Biochemist: The target is the FAD assembly factor SdhE from Pseudomonadota: MLNAEILREAEQRRLAWRCRRGMLELDIVLQRFVSEHFSGLTLAEMEQLDALLELPDNVFWDLVQGVNPQPGMAQSSIILEKLRASRPSAEQEAA

The starting nanobody, numbered sequentially along its chain, is: EVQLVESGGGVVQPGGSLRLSCVASRIDVGLSTNAWYRQTPGNQRDWLATISIGGTTYYADSVKGRFTVSRDNAKNTVYLQMNSLRPEDTALYYCRDSKHGYWGQGTLVTVSS

Predicted starting complex, target first:
Amino acid sequence: MLNAEILREAEQRRLAWRCRRGMLELDIVLQRFVSEHFSGLTLAEMEQLDALLELPDNVFWDLVQGVNPQPGMAQSSIILEKLRASRPSAEQEAA
Amino acid sequence: EVQLVESGGGVVQPGGSLRLSCVASRIDVGLSTNAWYRQTPGNQRDWLATISIGGTTYYADSVKGRFTVSRDNAKNTVYLQMNSLRPEDTALYYCRDSKHGYWGQGTLVTVSS
């Protein structure tokens, strides 16, 4: 029985639907991130993404760009590193 | 039906404190991202604070250092501790659950001299 996998896939679809934000720069990054990483996300990474998707677009975009960090909060996130790597300019420079 | 019920609002002097509660039913707050928003008449809801499933918190610049979001899973309740309140904090305050997209009914906070 694959009940846990069915729940995981449902959570992935829910998160993918929320990755469409209406801000051009952020949507380009999220679309690429969904295409390249979504099937391999761990539960912990999906939980991190869930929180980021609840932020306003400008706050989320600032975190992706690594600007205006939120001092006094736990900001370390493997998911942010993957999102930063999904930027077109980061791919050109990071190799 | 999933319900979120905010409470703890009231009238307070500038510089005062309030603690808001958001009690959930039919969902487990420990398995969702939870957030607080506020709204004044004629305006969009403004994001204030978010707490992840793992307990990571994020704050809007306007409340950073003054407000604290927390969660008590045993009581299925999300809290917003508000300190150093200002008149511009006067608003209707809402909690939100990420997995179901529900909003609470709101609790009114009035900060006036």

Structural biologist: Every structure and binding outcome we discuss is computed, not measured.

Biochemist: Should I expect changing the binder's threonine 33 to valine and threonine 57 to leucine to leave binding intact?

Structural biologist: No, predicted binding is far worse, so the starting design remains our baseline. Thr33, in CDR1, hydrogen-bonds to the target's Asp50, while Thr57, in CDR2, has no steady partner. No reliable complex emerges, plausibly because valine lacks the hydroxyl for that bond.

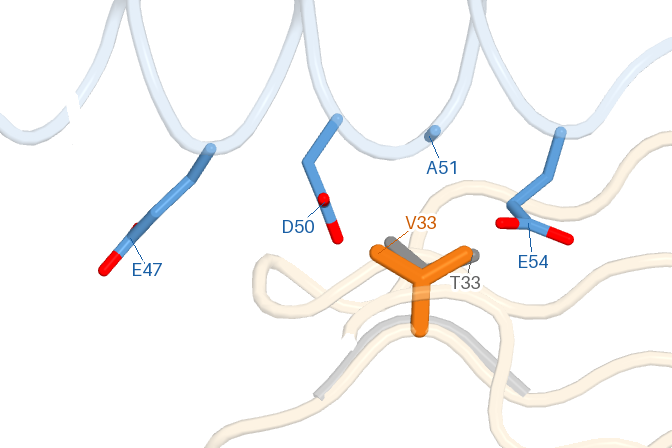
Threonine 33 to valine, overlaid on the baseline pose near target Asp50, with the old side chain gray, the new orange and target residues blue. Here and below, any dashes link polar atoms that lie close in one sampled model; the text follows the consensus of the predictions, so the two can differ.

Biochemist: Suppose we change serine 52 to arginine and isoleucine 53 to glycine. What happens?

Structural biologist: Binding probably weakens greatly. In CDR2, Ser52 grazes target Ala51 and Ile53 rests against target Glu47. The variant cannot be placed confidently; arginine may crowd the interface, while glycine gives up side-chain packing.

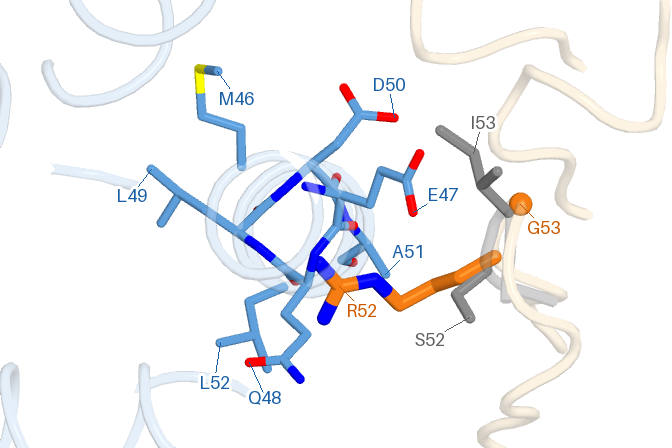
Serine 52 to arginine and isoleucine 53 to glycine, overlaid near target Glu47 and Ala51.

Biochemist: Might serine 98 to arginine with lysine 99 to leucine bind more poorly?

Structural biologist: Yes, much poorer binding is expected. In CDR3, Ser98 hydrogen-bonds to target Asp50, and Lys99 lies against target Arg14. Arginine may be too long to replace serine, though there is no dependable pose to check.

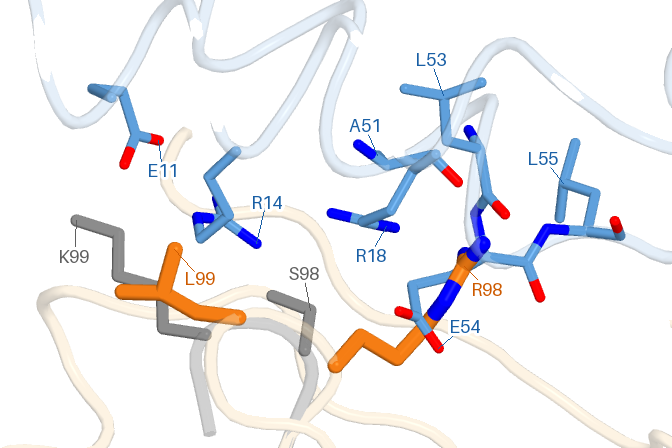
Serine 98 to arginine and lysine 99 to leucine, overlaid near target Arg14 and Glu54.

Biochemist: How does a design with threonine 56 to glutamine, tyrosine 58 to phenylalanine and tyrosine 59 to phenylalanine compare?

Structural biologist: It outperforms the baseline in predicted affinity and replaces it. Gln56 reaches target Gly72, where threonine had no steady contact. Phe58 stays against target Leu55, Leu63 and Gln70, trading Leu52 for Ala51. Phe59 keeps its backbone hydrogen bond to target Gln70 and adds packing against Pro71. Broader CDR2 packing may explain the gain, but no replacement is isolated.

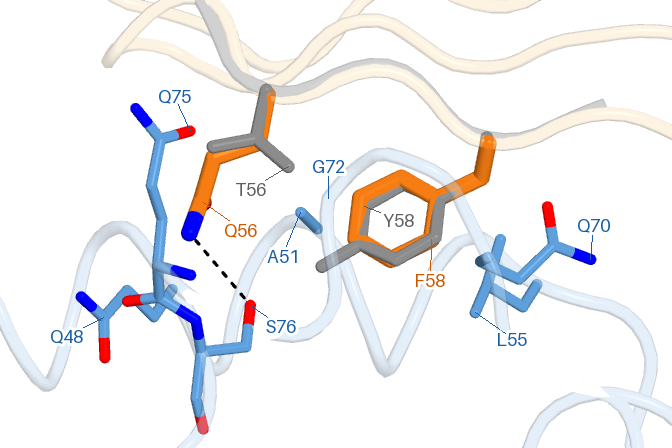
Tyrosine 58 to phenylalanine and threonine 56 to glutamine, with target Leu55, Gln70 and Gly72.

Biochemist: Should glutamine 56 to isoleucine and phenylalanine 58 to tyrosine change binding?

Structural biologist: They should leave it about the same, so the baseline stays. Ile56 adds contacts with target Gln48 and Gln75, and Tyr58 hydrogen-bonds to target Ser76, but the binder's Lys99 loses target Arg14. The gains and losses may cancel.

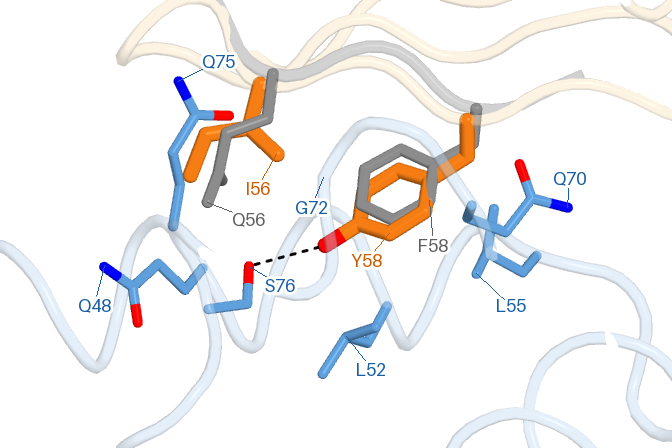
Phenylalanine 58 to tyrosine and glutamine 56 to isoleucine, with target Gln48, Gln75 and Ser76.

Biochemist: Suppose we introduce isoleucine 53 to valine and threonine 57 to leucine?

Structural biologist: Predicted binding improves, making this the baseline. Val53 still meets target Glu47, Leu57 keeps a backbone-to-backbone hydrogen bond with target Gly72, and the binder's Thr50 loosens from target Leu55. These contacts don't explain the gain. Leucine being tolerated here does suggest that Val33 was the earlier problem.

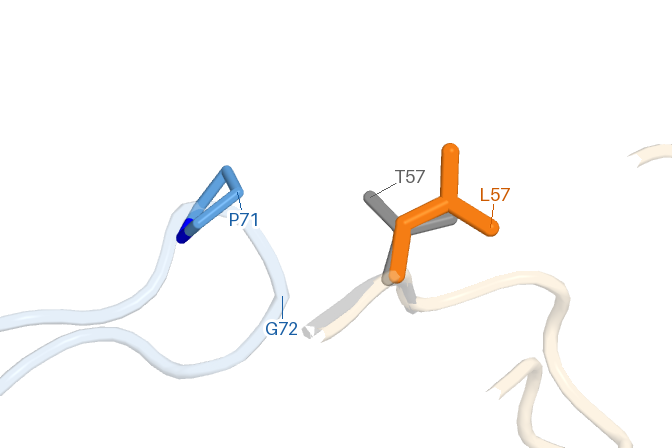
Threonine 57 to leucine, beside target Pro71 and Gly72.

Biochemist: Might valine 53 to proline with glutamine 56 to serine weaken binding?

Structural biologist: Yes, poorer binding is expected. Pro53 still touches target Glu47, but Ser56 lacks glutamine's hydrogen bond to the backbone of target Gly72. Phe58 also exchanges target Ala51 and Met73 for Leu52. Serine may be too short, or proline may constrain the loop.

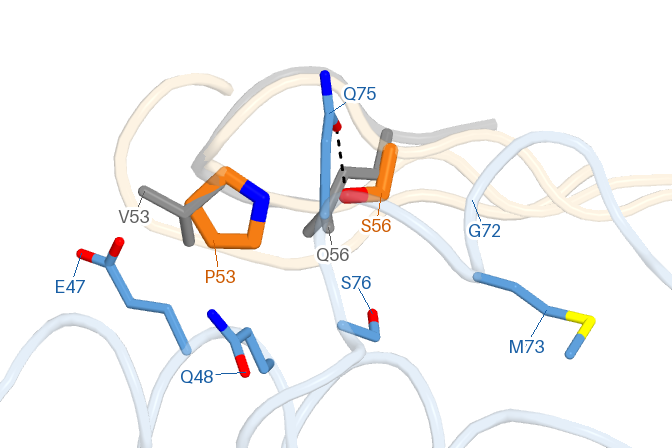
Glutamine 56 to serine and valine 53 to proline, with target Glu47, Gly72 and Gln75.

Biochemist: How does threonine 33 to asparagine with threonine 50 to isoleucine compare with the baseline?

Structural biologist: It falls far short in the predictions, with no trustworthy pose. Thr33 hydrogen-bonds to target Asp50 and the Ala51 backbone, a geometry asparagine may not reproduce. Thr50, in CDR2, only brushes the target, but isoleucine could be too large there.

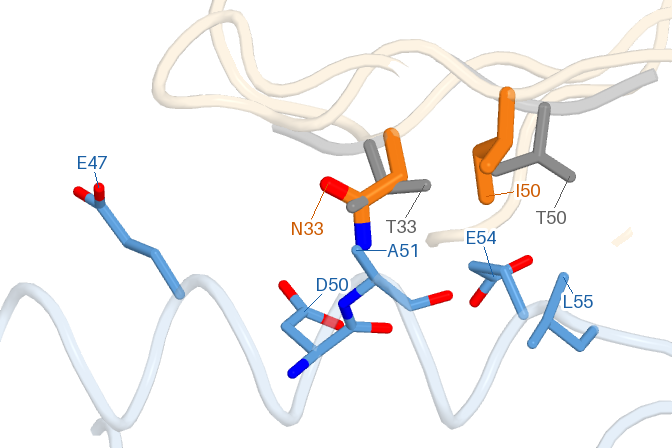
Threonine 33 to asparagine and threonine 50 to isoleucine, with target Asp50, Ala51 and Leu55.

Biochemist: Should threonine 50 to tyrosine, phenylalanine 58 to glutamine and serine 98 to lysine leave binding intact?

Structural biologist: Expect a large change for the worse. No convincing complex forms. Glutamine removes the ring lying against target Leu55 and Leu63, lysine removes the hydroxyl beside target Asp50, and tyrosine adds bulk. Any could be responsible.

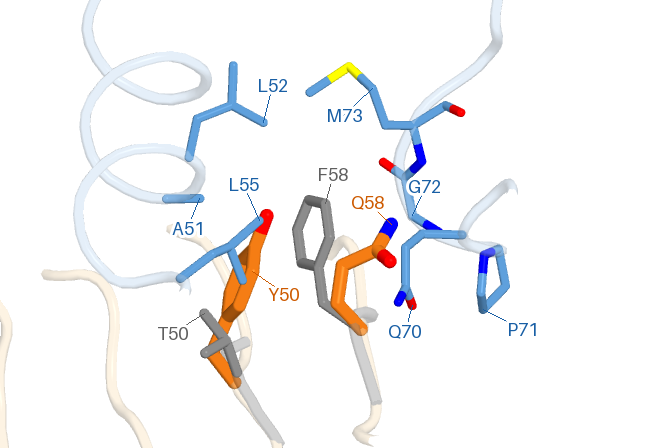
Phenylalanine 58 to glutamine and threonine 50 to tyrosine, overlaid near target Ala51, Leu55 and Gln70.

Biochemist: What happens with threonine 33 to tyrosine and leucine 57 to threonine?

Structural biologist: Modelled binding weakens sharply, and the pose is uncertain. Thr57 was tolerated earlier, so suspicion falls on Tyr33, whose ring probably cannot fit where threonine bonds to target Asp50 and Ala51.

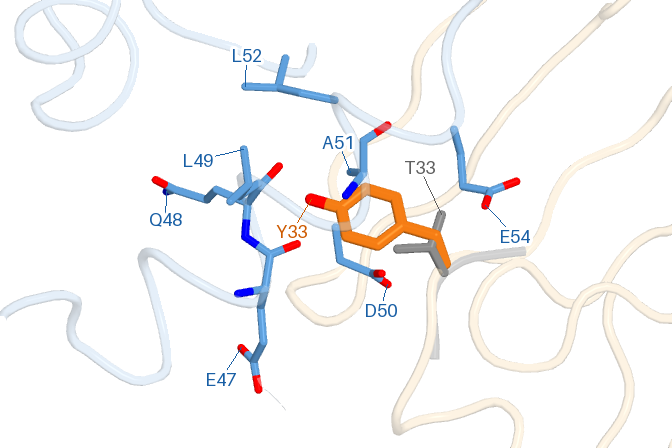
Threonine 33 to tyrosine, overlaid near target Asp50, Ala51 and Glu54.

Biochemist: Might threonine 33 to alanine with phenylalanine 58 to serine bind less well?

Structural biologist: Yes, far weaker binding is expected, with no settled placement. Alanine cannot make threonine's side-chain hydrogen bonds, and serine is small and polar where phenylalanine covers target Leu55, Leu63 and Met73. Both losses may matter.

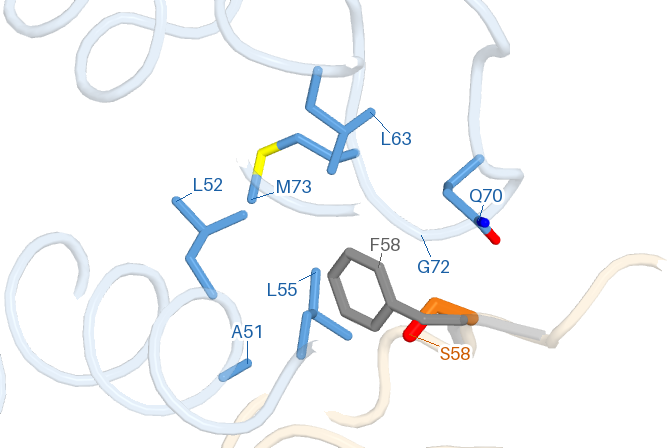
Phenylalanine 58 to serine, overlaid near target Leu55, Leu63 and Met73.

Biochemist: Where does threonine 50 to isoleucine with arginine 96 to serine stand?

Structural biologist: Far below the baseline in predicted affinity. Serine cannot form the salt bridge that Arg96, in CDR3, makes with target Glu54, and isoleucine may crowd the same stretch of target. Without a reliable pose, both explanations are tentative.

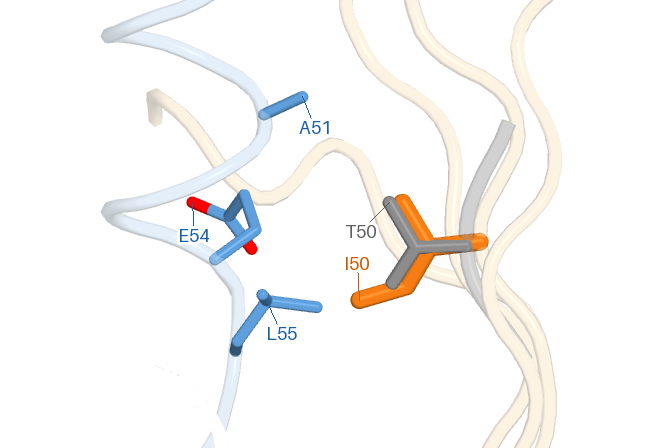
Threonine 50 to isoleucine, overlaid near target Ala51, Glu54 and Leu55.

Biochemist: Should serine 52 to alanine, leucine 57 to phenylalanine and arginine 96 to serine change binding?

Structural biologist: The predicted change is for the worse. Ala52 still skims target Ala51 and Phe57 adds packing against target Pro71, but Arg96's salt bridge and Gln56's hydrogen bond disappear, perhaps outweighing that. Since a complex still forms with Ser96, Ile50 probably contributed to the previous collapse.

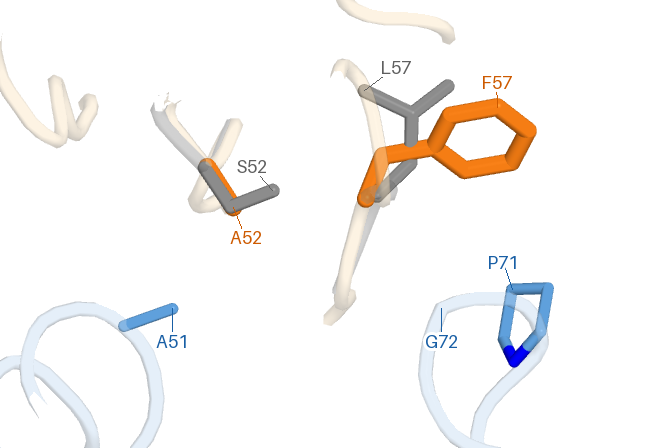
Leucine 57 to phenylalanine and serine 52 to alanine, with target Ala51, Pro71 and Gly72.

Biochemist: Suppose we change glycine 54 to alanine and lysine 99 to histidine?

Structural biologist: Binding is predicted to improve, and this becomes the baseline. Lysine only leaned on target Arg14; His99 also hydrogen-bonds to it and to target Glu11. A mostly neutral ring that can donate and accept hydrogen bonds may suit that oppositely charged pair. The binder's Thr33 and Thr50 gain packing too. Ala54 has no steady contact, but could help by shaping CDR2.

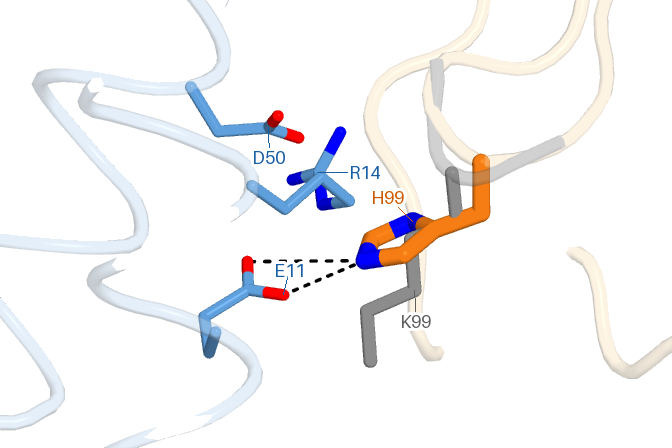
Lysine 99 to histidine, with target Glu11 and Arg14.

Biochemist: Might phenylalanine 58 to leucine with arginine 96 to lysine bind more poorly?

Structural biologist: Yes, that is the prediction. Leu58 retains only target Leu55 and Gln70, and the binder's Thr50 and Phe59 lose packing. Lys96 forms a salt bridge with target Glu54, which Arg96 only grazes in this baseline, and the binder's Tyr37 bonds to that glutamate's backbone. These polar gains apparently don't repay the lost packing.

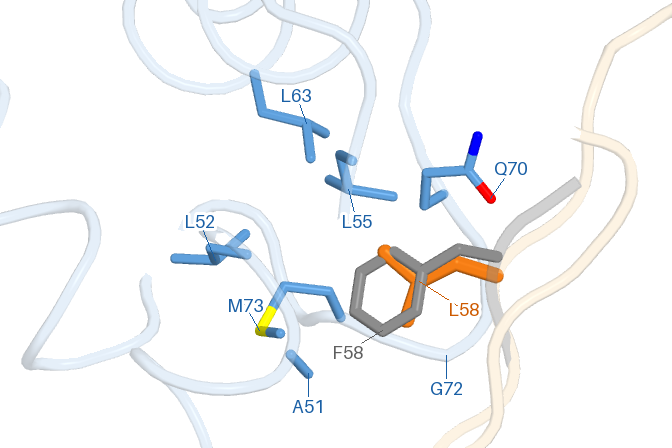
Phenylalanine 58 to leucine, with target Leu55, Leu63 and Gln70.

Biochemist: How does serine 98 to aspartate with histidine 99 to phenylalanine compare?

Structural biologist: Its computed binding falls far short, without a credible pose. Aspartate would put negative charge beside target Asp50 and Glu54, and phenylalanine cannot make histidine's hydrogen bonds. Either could explain it.

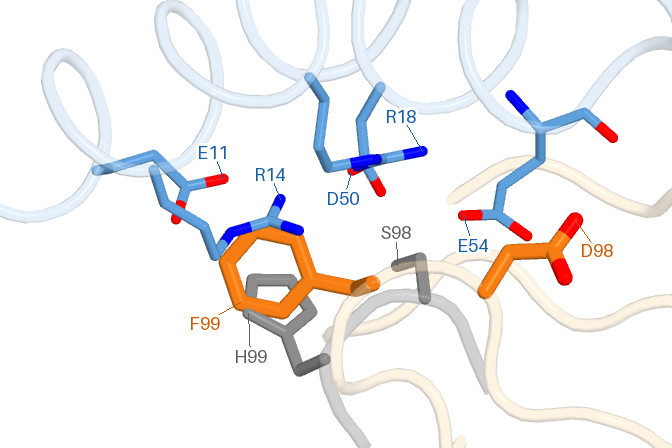
Serine 98 to aspartate and histidine 99 to phenylalanine, overlaid near target Glu11, Arg14, Asp50 and Glu54.

Biochemist: Which design is best overall?

Structural biologist: The one carrying Val53, Ala54, Gln56, Leu57, Phe58, Phe59 and His99. It is predicted to bind far better than the start, with a confidently modelled interface: EVQLVESGGGVVQPGGSLRLSCVASRIDVGLSTNAWYRQTPGNQRDWLATISVAGQLFFADSVKGRFTVSRDNAKNTVYLQMNSLRPEDTALYYCRDSHHGYWGQGTLVTVSS

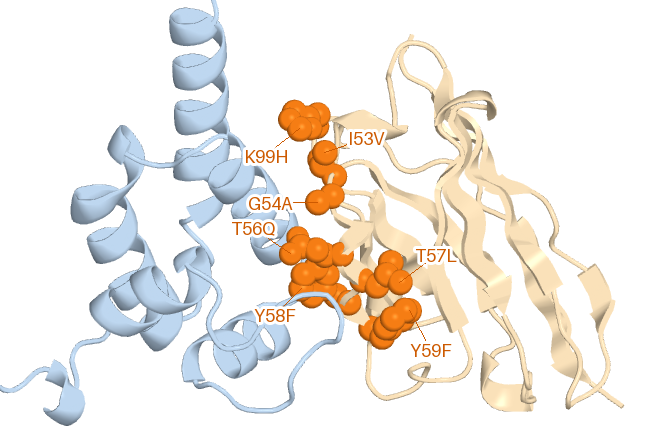
The final complex, with the target pale blue, the binder pale orange and side chains that differ from the start as orange spheres.

Biochemist: What does this target want from a binder?

Structural biologist: The predictions favor small hydroxyl side chains, Thr33 and Ser98, hydrogen-bonding to target Asp50. They favor an aromatic ring at binder position 58 over target Leu55 and Leu63, alongside the untested framework Trp47, which covers target Leu55, Pro56 and Val59. The binder's Gln56 and the backbone at 57 and 59 hold the target's Gln70–Gly72 loop, while His99 offers a polar ring to target Glu11 and Arg14.

Designs fare worse in the predictions when they replace Thr33, enlarge Thr50, put charge at 98, or lose the ring at 58, as do those with glycine or proline at 53 or serine at 96. Because replacements always come in groups, each of these preferences is an inference.